Antibody mutations at a helical site on a phage tail protein

This site on a phage tail protein asks an antibody to cover hydrophobic helix surfaces while accommodating the charged and polar side chains among them. Burying valine or phenylalanine is generally favorable, but stripping water from a neighboring acid, base or amide has a cost unless that group finds a new partner.

Target sequence: MSFVLKSSSSSSYSWPVTIKTPDNGARKEETFDARFKRLPQSRINEIQVLVQKRVKAIQDGEEDTSGVTDQSIADEVLCGWDEVNDGEGEPVPFNAKTKKEILEIPMLASAIIEAYFDSLVETKKGN

Starting antibody Fv: VH: EVQLLESGGGVVQPGGSLRLSCAASGFDLSDYSMNWVRQAPGRGLEWVSAIKLLNGRTYYADSVKGRFTISRDNSKNTLYLQMNSLRAEDTAVYYCAKGLGFGDLVPLVNALEYWGQGTLVTVSS VL: DIVMTQSPLSLPVTPGEPASISCRSSQSLEESVFPNNFDWYLQKPGQSPQLLIYLLEILFSGVPDRFSGSGSGTDFTLKISRVEAEDVGVYYCMQSFQYPRTFGQGTRLEIK

Here is the predicted structure of the unmutated complex.
Amino acid sequence: MSFVLKSSSSSSYSWPVTIKTPDNGARKEETFDARFKRLPQSRINEIQVLVQKRVKAIQDGEEDTSGVTDQSIADEVLCGWDEVNDGEGEPVPFNAKTKKEILEIPMLASAIIEAYFDSLVETKKGN
Amino acid sequence: EVQLLESGGGVVQPGGSLRLSCAASGFDLSDYSMNWVRQAPGRGLEWVSAIKLLNGRTYYADSVKGRFTISRDNSKNTLYLQMNSLRAEDTAVYYCAKGLGFGDLVPLVNALEYWGQGTLVTVSS
Amino acid sequence: DIVMTQSPLSLPVTPGEPASISCRSSQSLEESVFPNNFDWYLQKPGQSPQLLIYLLEILFSGVPDRFSGSGSGTDFTLKISRVEAEDVGVYYCMQSFQYPRTFGQGTRLEIK
Repeated sequence: MSFVLKSSSSSSYSWPVTIKTPDNGARKEETFDARFKRLPQSRINEIQVLVQKRVKAIQDGEEDTSGVTDQSIADEVLCGWDEVNDGEGEPVPFNAKTKKEILEIPMLASAIIEAYFDSLVETKKGN
Repeated sequence: EVQLLESGGGVVQPGGSLRLSCAASGFDLSDYSMNWVRQAPGRGLEWVSAIKLLNGRTYYADSVKGRFTISRDNSKNTLYLQMNSLRAEDTAVYYCAKGLGFGDLVPLVNALEYWGQGTLVTVSS
Repeated sequence: DIVMTQSPLSLPVTPGEPASISCRSSQSLEESVFPNNFDWYLQKPGQSPQLLIYLLEILFSGVPDRFSGSGSGTDFTLKISRVEAEDVGVYYCMQSFQYPRTFGQGTRLEIK
């Protein structure tokens, strides 16, 4: 039996991100291929603790000291993309500037983190 | 104030169809995940179906997959459950339930915050 | 599918005394993205279910702090430090680690 150890700093994988938006009396599905960074389980567990802290602070109307948001988590895990085009149909290259611009689009960081955490769960197609 | 009102239940023969509605008020249902949960008389709760907020994907319990379809009409702020090929074991009170909302982290929290009063579906020959 | 098994199924309790309800999953949940996507619900007589605890241990707004939730792996527990008359009803655990989401079979808490 063989096991290939990958460095977390050097490994990534592709996963589709889908968001449905309103468009002229119908919903339009938009999809791009995100490239996600493999995080060690210890970091995933830390993010989960911070998410719980943020959720509780918001529920209780208290100051959120967690330091996490959808944008901060998306920024940590997103390391590339394909099928991202501008309003004129031209490919948007992945770099620090475009990443920041994309993550400020409403709901997109949330869609990215949804897709990231879905990608960590073995989910069978067809549901 | 948040309210969920189910309707469309009734008596139907096996093999028949019904469409359940859940009218939402006090919030925009397009901002949350929405779920159907059922409870057979004298029995426990069974999750039936969900529609996720952002990707719009639908999910079903194995017992209903291929027969039931969850959908929503955002212009009417209404959730639907189309139930086809009904069986006696589908007899239950059907609840509509709203997912918990916490700003930017809604996709990561799956709790069922508000429940409607339910609508009864009886499948009998 | 993950099967959630509750015990006990019936729990008679004297007011003022503690109560504990167990929920066990058929699969370990530590390999899930969200091992804490685990909830407790109460259905009081003649009412729709209501959320008590979510994300394993967070009390929903308005739930008294005599309720607590805990657990890991396959074993999860709801505790009531001092049972009151209004706590009567059926308690359900639910996992949302993967689809399909599944409930336990319920625990009926009664005043004896």

All structures and binding outcomes here are computer predictions, with no measurement behind them. Antibody residues are marked HC or LC for the heavy or light chain, and unmarked residues belong to the target. Numbering runs sequentially along each chain and follows no antibody scheme.

At the start, CDR-H2 lies against the region around Glu114, CDR-H3 spans the helices bearing Arg54 and Phe117, and the light chain mainly follows the stretch from Gln48 to Gln59. Each mutant is made from the current lead and compared with it.

Mutant 1. LC N36Q + LC F97I leaves predicted binding about the same. LC Asn36 rests against Gln48 and hydrogen-bonds to Gln52, whereas the longer glutamine finds no stable partner. LC Phe97 only grazes Val121, and isoleucine loses that touch. A new hydrogen bond from LC Ser61 to Gln59 may help offset the losses. The starting design remains the current lead.

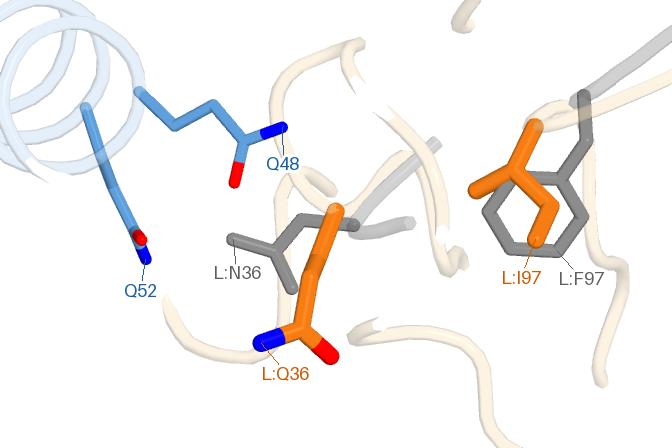
LC N36Q + LC F97I, with old side chains in gray, new ones in orange, and target residues Gln48 and Gln52 in blue. Only one of the repeated predictions is pictured each time, with dashes for its possible hydrogen bonds; the discussion ignores those that don't recur across predictions.

Mutant 2. HC I51L + LC V33R is neither a better nor a poorer predicted binder, and is set aside. HC position 51 has no lasting target contact with either side chain. LC Arg33 lies against Leu120 as the valine does, plausibly using the hydrocarbon part of its side chain.

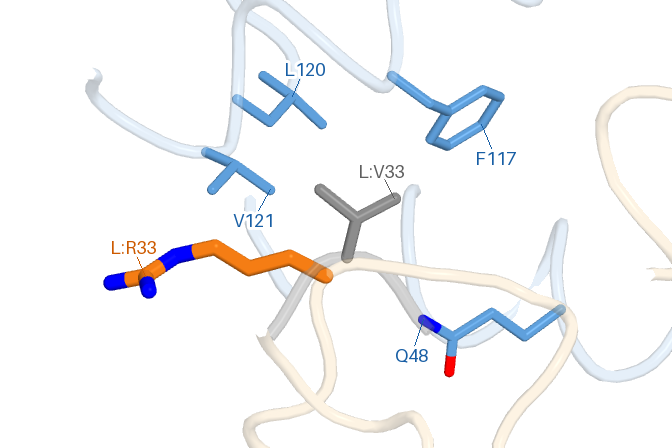
LC V33R beside Gln48, Phe117, Leu120 and Val121.

Mutant 3. HC L54F + HC P107G is a better predicted binder and becomes the current lead. HC Phe54 covers the same patch as the leucine, formed by Met107, Ser110, Ala111 and Glu114, while its backbone hydrogen bond switches from Lys20 to Glu114. HC Gly107 gives up the proline's contacts with Ser110 and Glu114, and HC Phe102 now reaches Ser110. The broad ring may cover the patch more fully, or glycine may let CDR-H3 settle differently, but the two effects cannot be separated.

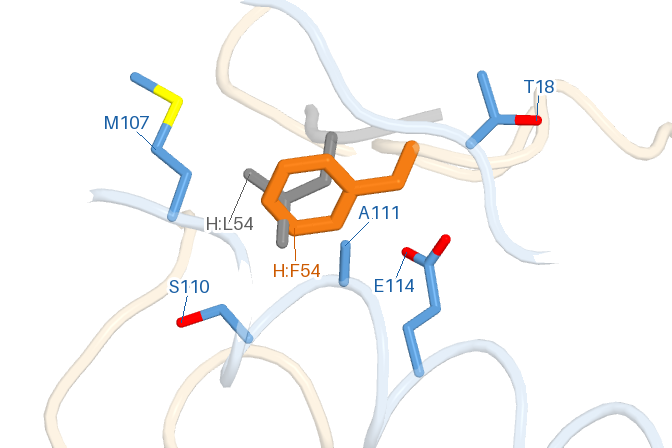
HC L54F with Met107, Ser110, Ala111 and Glu114.

Mutant 4. HC F54Y + LC Y99L comes out level with the current lead in predicted binding. HC Tyr54 keeps Ser110, Ala111 and Glu114 but loses Met107, while LC Leu99 picks up Val121 where the tyrosine has no stable contact. Hydrogen bonds around HC Asn55 also rearrange. Gains and losses appear to cancel, and neither mutation is kept.

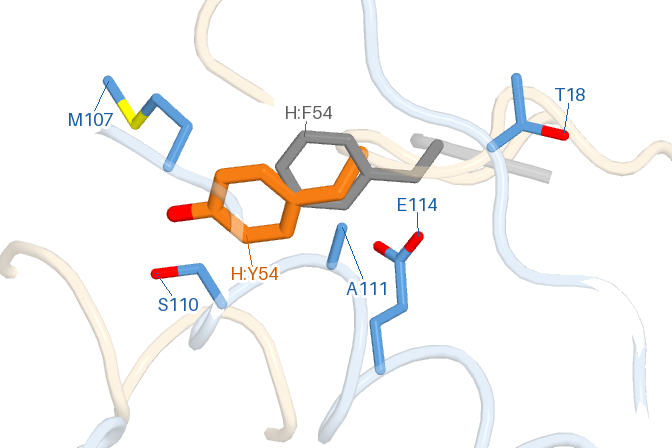
HC F54Y near Thr18, Met107, Ser110, Ala111 and Glu114.

Mutant 5. HC D104L + HC V106Q gives a poorer predicted binder and is dropped. HC Asp104 forms a salt bridge with Arg54, touches Ile58 and makes a backbone hydrogen bond to Asp70, while HC Val106 sits against Val55. Neither replacement holds a target contact. Losing either the charge pair or the hydrophobic contact could explain the decline.

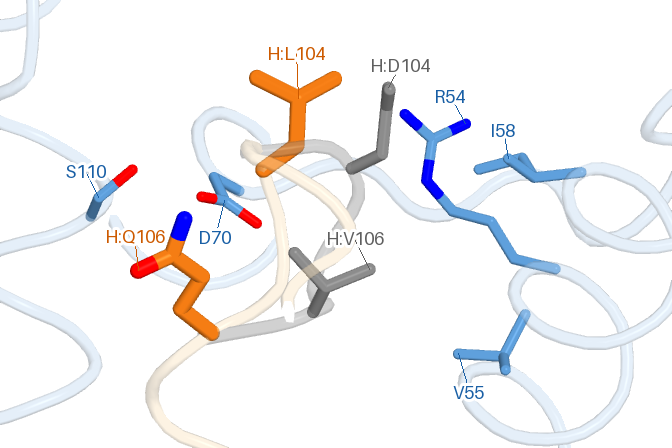
HC D104L + HC V106Q with Arg54, Val55, Ile58 and Asp70.

Mutant 6. HC S30A + HC L105W is a far poorer predicted binder. HC Leu105 nestles among Val51, Arg54, Val68, Thr69, Asp70 and Ile73. Tryptophan keeps Arg54 and Asp70 but exchanges the rest for Val55 and Ile113, suggesting that it is too large for the same recess. HC Ala30 also loses the backbone hydrogen bond to Lys20, although that bond disappears in mutant 4 without a net penalty. The current lead stands.

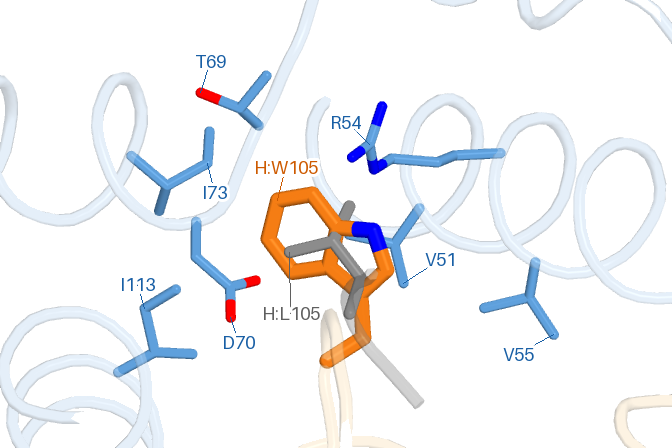
HC L105W among Val51, Arg54, Val55, Asp70, Ile73 and Ile113.

Mutant 7. With HC F54Y + HC V109I, predicted binding is essentially unchanged. This time HC Tyr54 retains all of the phenylalanine's contacts, again suggesting that the hydroxyl is tolerated. The larger HC Ile109 settles against Val55, which the valine only brushes, but the pair brings no net benefit and is not kept.

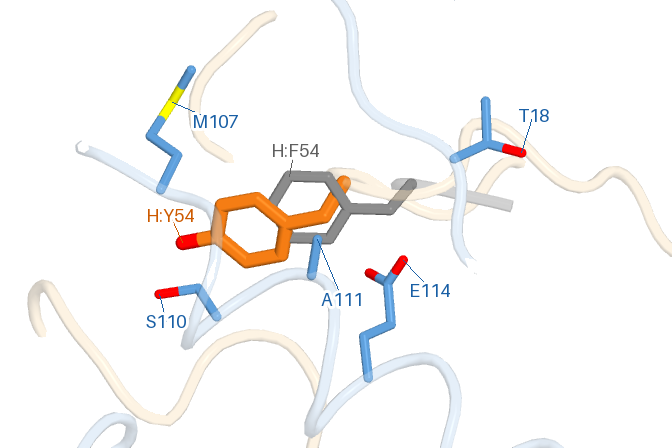
HC F54Y alongside Met107, Ser110, Ala111 and Glu114.

Mutant 8. HC Y59H + LC L55F yields a comparable predicted binder, so the current lead stays. HC position 59 trades a faint contact with Asp118 for one with Glu122. LC Phe55 preserves the leucine's packing and backbone hydrogen bond at Gln52 and shifts from Val55 to Val51, apparently an even exchange of hydrophobic partners.

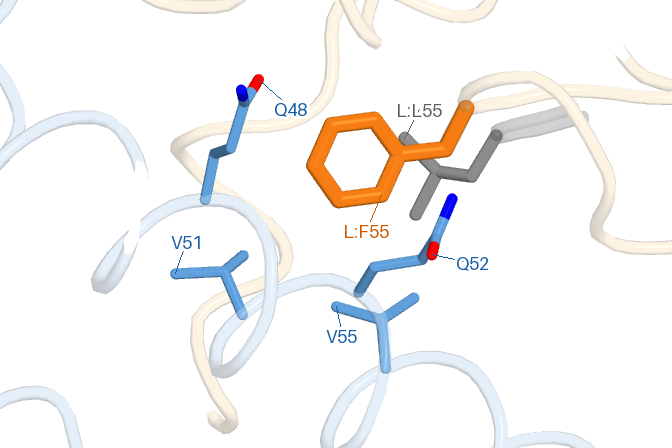
LC L55F with Gln48, Val51, Gln52 and Val55.

Mutant 9. LC V33P + LC F34L makes little difference to predicted binding and is not carried forward. LC Pro33 still covers Leu120 and Val121, and LC position 34 moves from Val121 to Phe117. Both positions lose their backbone hydrogen bonds to Gln48, so hydrophobic coverage may matter more here than exact bonding.

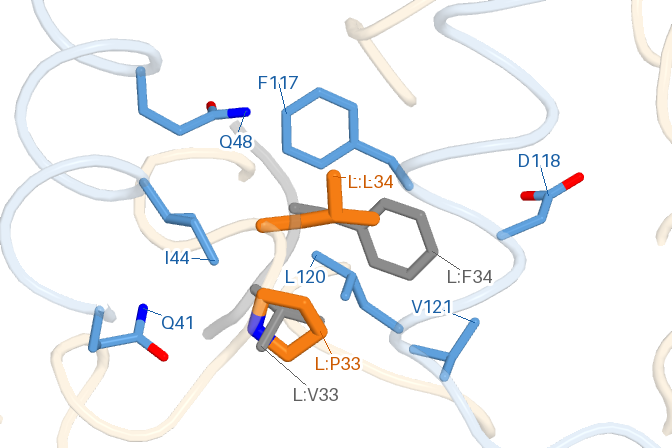
LC V33P + LC F34L near Gln48, Phe117, Leu120 and Val121.

Mutant 10. LC S32H + LC Y99N roughly matches the current lead as a predicted binder and does not replace it. LC Ser32 skims Gln41 and Gln48, and histidine skims only Gln48. Neither residue at LC position 99 engages the target consistently, so little changes at the interface.

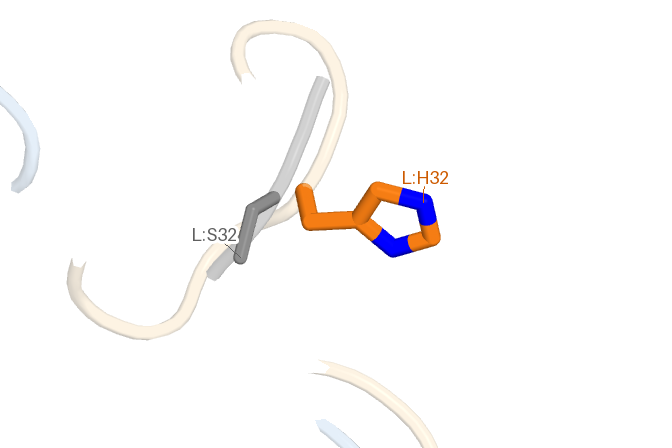
LC S32H, with no target residue near enough to be drawn.

Mutant 11. HC D104Y + HC V109R produces a much poorer predicted binder and is discarded. HC Tyr104 leans on Asp70 but lacks the aspartate's salt bridge to Arg54, its Ile58 contact and its backbone hydrogen bond. HC Arg109 presses against Val55, which the valine hardly reaches. Placing a charge beside this hydrophobic residue may compound the loss of the salt bridge.

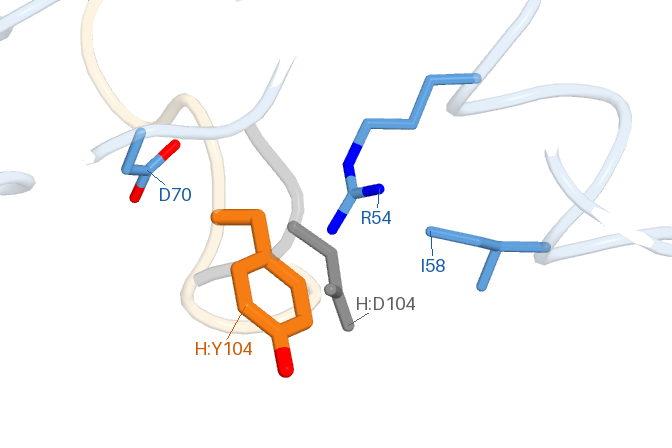
HC D104Y with Arg54, Ile58 and Asp70.

Mutant 12. HC D104M + LC S32I is a poorer predicted binder, leaving the current lead in place. Methionine likewise touches Asp70 and cannot pair with the charge of Arg54. LC Ile32 sheds only marginal contacts with Gln41 and Gln48. Leucine, tyrosine and methionine at HC position 104 all accompany a decline, which points to a need for the small acidic side chain, though none is tested alone.

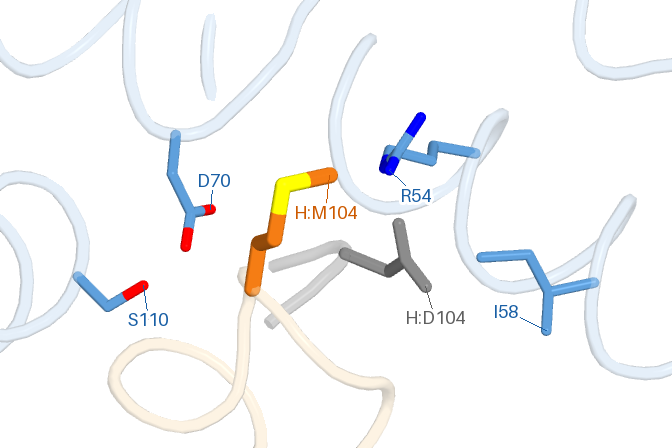
HC D104M beside Arg54, Ile58, Asp70 and Ser110.

Mutant 13. HC F54L + HC F102L results in a poorer predicted binder and is not kept. Back as leucine, HC position 54 loses Met107 and the backbone hydrogen bond to Glu114. HC position 102 leaves Met107 and Ser110 for Val55 and Ile58. Aromatic coverage around Met107 therefore seems useful, although either ring could account for the difference.

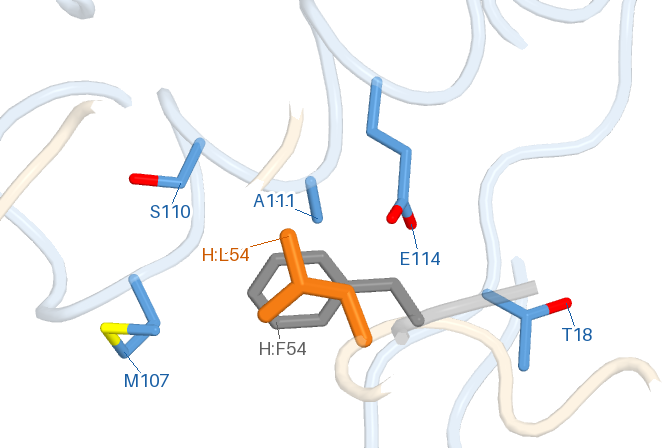
HC F54L with Thr18, Met107, Ser110, Ala111 and Glu114.

Mutant 14. HC N55S + LC F34L gives a better predicted binder, and both mutations enter the current lead. HC Ser55 keeps the backbone hydrogen bond to Glu114 but loses the asparagine's bond to Asp118. LC Leu34 contacts Gln48 and Val121 as the phenylalanine does, and LC Asn36 gains a hydrogen bond to the Gln48 backbone. These small shifts do not clearly explain the gain. LC F34L also appears in the neutral mutant 9, but with another partner, so credit remains unassigned.

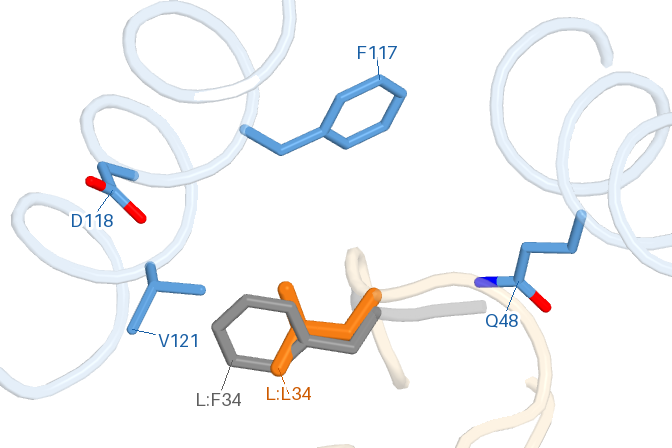
LC F34L near Gln48, Phe117, Asp118 and Val121.

Mutant 15. HC R57I + LC I58F makes a far poorer predicted binder and is dropped. HC Arg57 lies against Trp15 and forms a salt bridge with Glu122, while isoleucine scarcely reaches either. LC Phe58 keeps the isoleucine's contacts with Gln52, Val55 and Lys56 and adds Gln59. Losing the arginine's reach and charge is a likely cost, though the new ring may contribute.

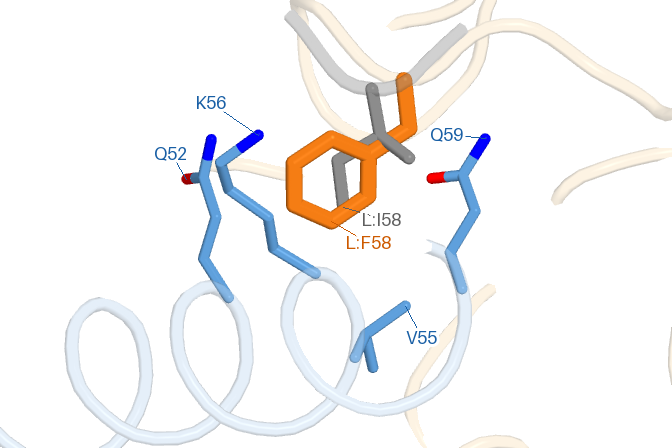
LC I58F with Gln52, Val55, Lys56 and Gln59.

Mutant 16. HC V106R + LC I58F is a poorer predicted binder than the current lead, which stays. HC Arg106 abandons the valine's contact with Val55 for Met107 and a backbone hydrogen bond to Asp70, and HC Phe102 moves off Met107 and Ser110, perhaps displaced. LC Phe58 again adds Gln59. Since both mutants containing this ring decline, the arginine cannot take sole blame.

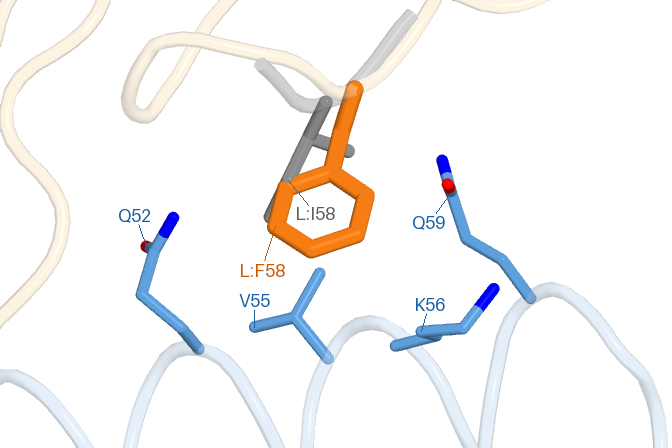
LC I58F shown against Gln52, Val55, Lys56 and Gln59.

Mutant 17. With HC L108F + LC E31N, the antibody is a poorer predicted binder. HC Phe108 adds Ile47 and Ile73 to the leucine's Val51, Ile113 and Phe117, but HC Phe102 again leaves Met107 and Ser110. LC Asn31 touches Gln41 in place of the glutamate's backbone hydrogen bond to Lys124. The extra bulk may disturb CDR-H3, or the lost bond may matter. Neither mutation is kept.

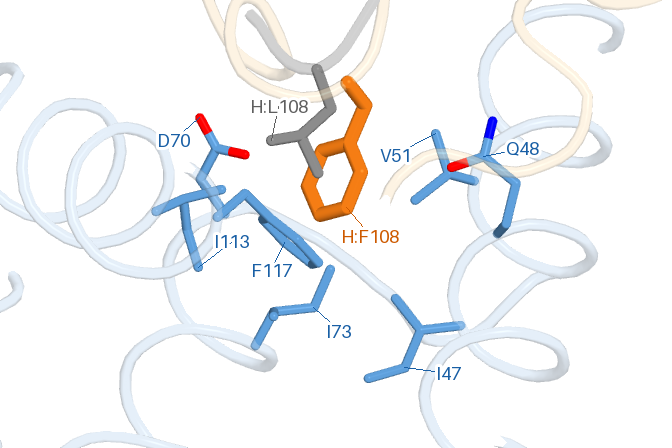
HC L108F among Ile47, Val51, Ile73, Ile113 and Phe117.

The best design overall is mutant 14, a better predicted binder than the start, with a confidently modelled interface. It carries HC L54F + HC N55S + HC P107G + LC F34L.

Final sequence: VH: EVQLLESGGGVVQPGGSLRLSCAASGFDLSDYSMNWVRQAPGRGLEWVSAIKLFSGRTYYADSVKGRFTISRDNSKNTLYLQMNSLRAEDTAVYYCAKGLGFGDLVGLVNALEYWGQGTLVTVSS VL: DIVMTQSPLSLPVTPGEPASISCRSSQSLEESVLPNNFDWYLQKPGQSPQLLIYLLEILFSGVPDRFSGSGSGTDFTLKISRVEAEDVGVYYCMQSFQYPRTFGQGTRLEIK

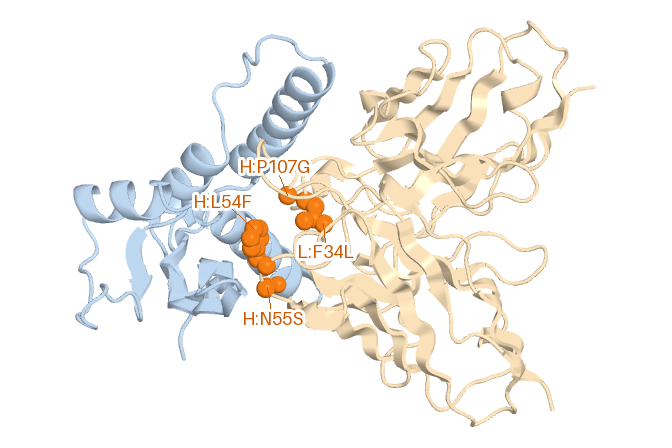
The final complex, with the target in pale blue, the antibody in pale orange and side chains that differ from the start as orange spheres.

The predictions favor a binder that combines closely sized hydrophobic side chains with specific charge pairs, although paired mutations make each assignment an inference. In CDR-H3, that means aspartate at HC 104 for Arg54, leucines at HC 105 and HC 108 around Val51, and valine at HC 106 against Val55. The patch around Met107 and Ser110 appears to suit aromatic rings at HC 54 and HC 102, together with glycine at HC 107. Arginine at HC 57 serves both Trp15 and Glu122, and HC Ser55 and LC Leu34 are favored as a pair. LC positions 32, 33 and 99 seem permissive.

The predictions argue against removing the salt bridges to Arg54 and Glu122, putting long polar or charged residues at HC 106 or HC 109, and enlarging HC Leu105, HC Leu108 or LC Ile58 into aromatics, even when the larger side chain reaches more of the target.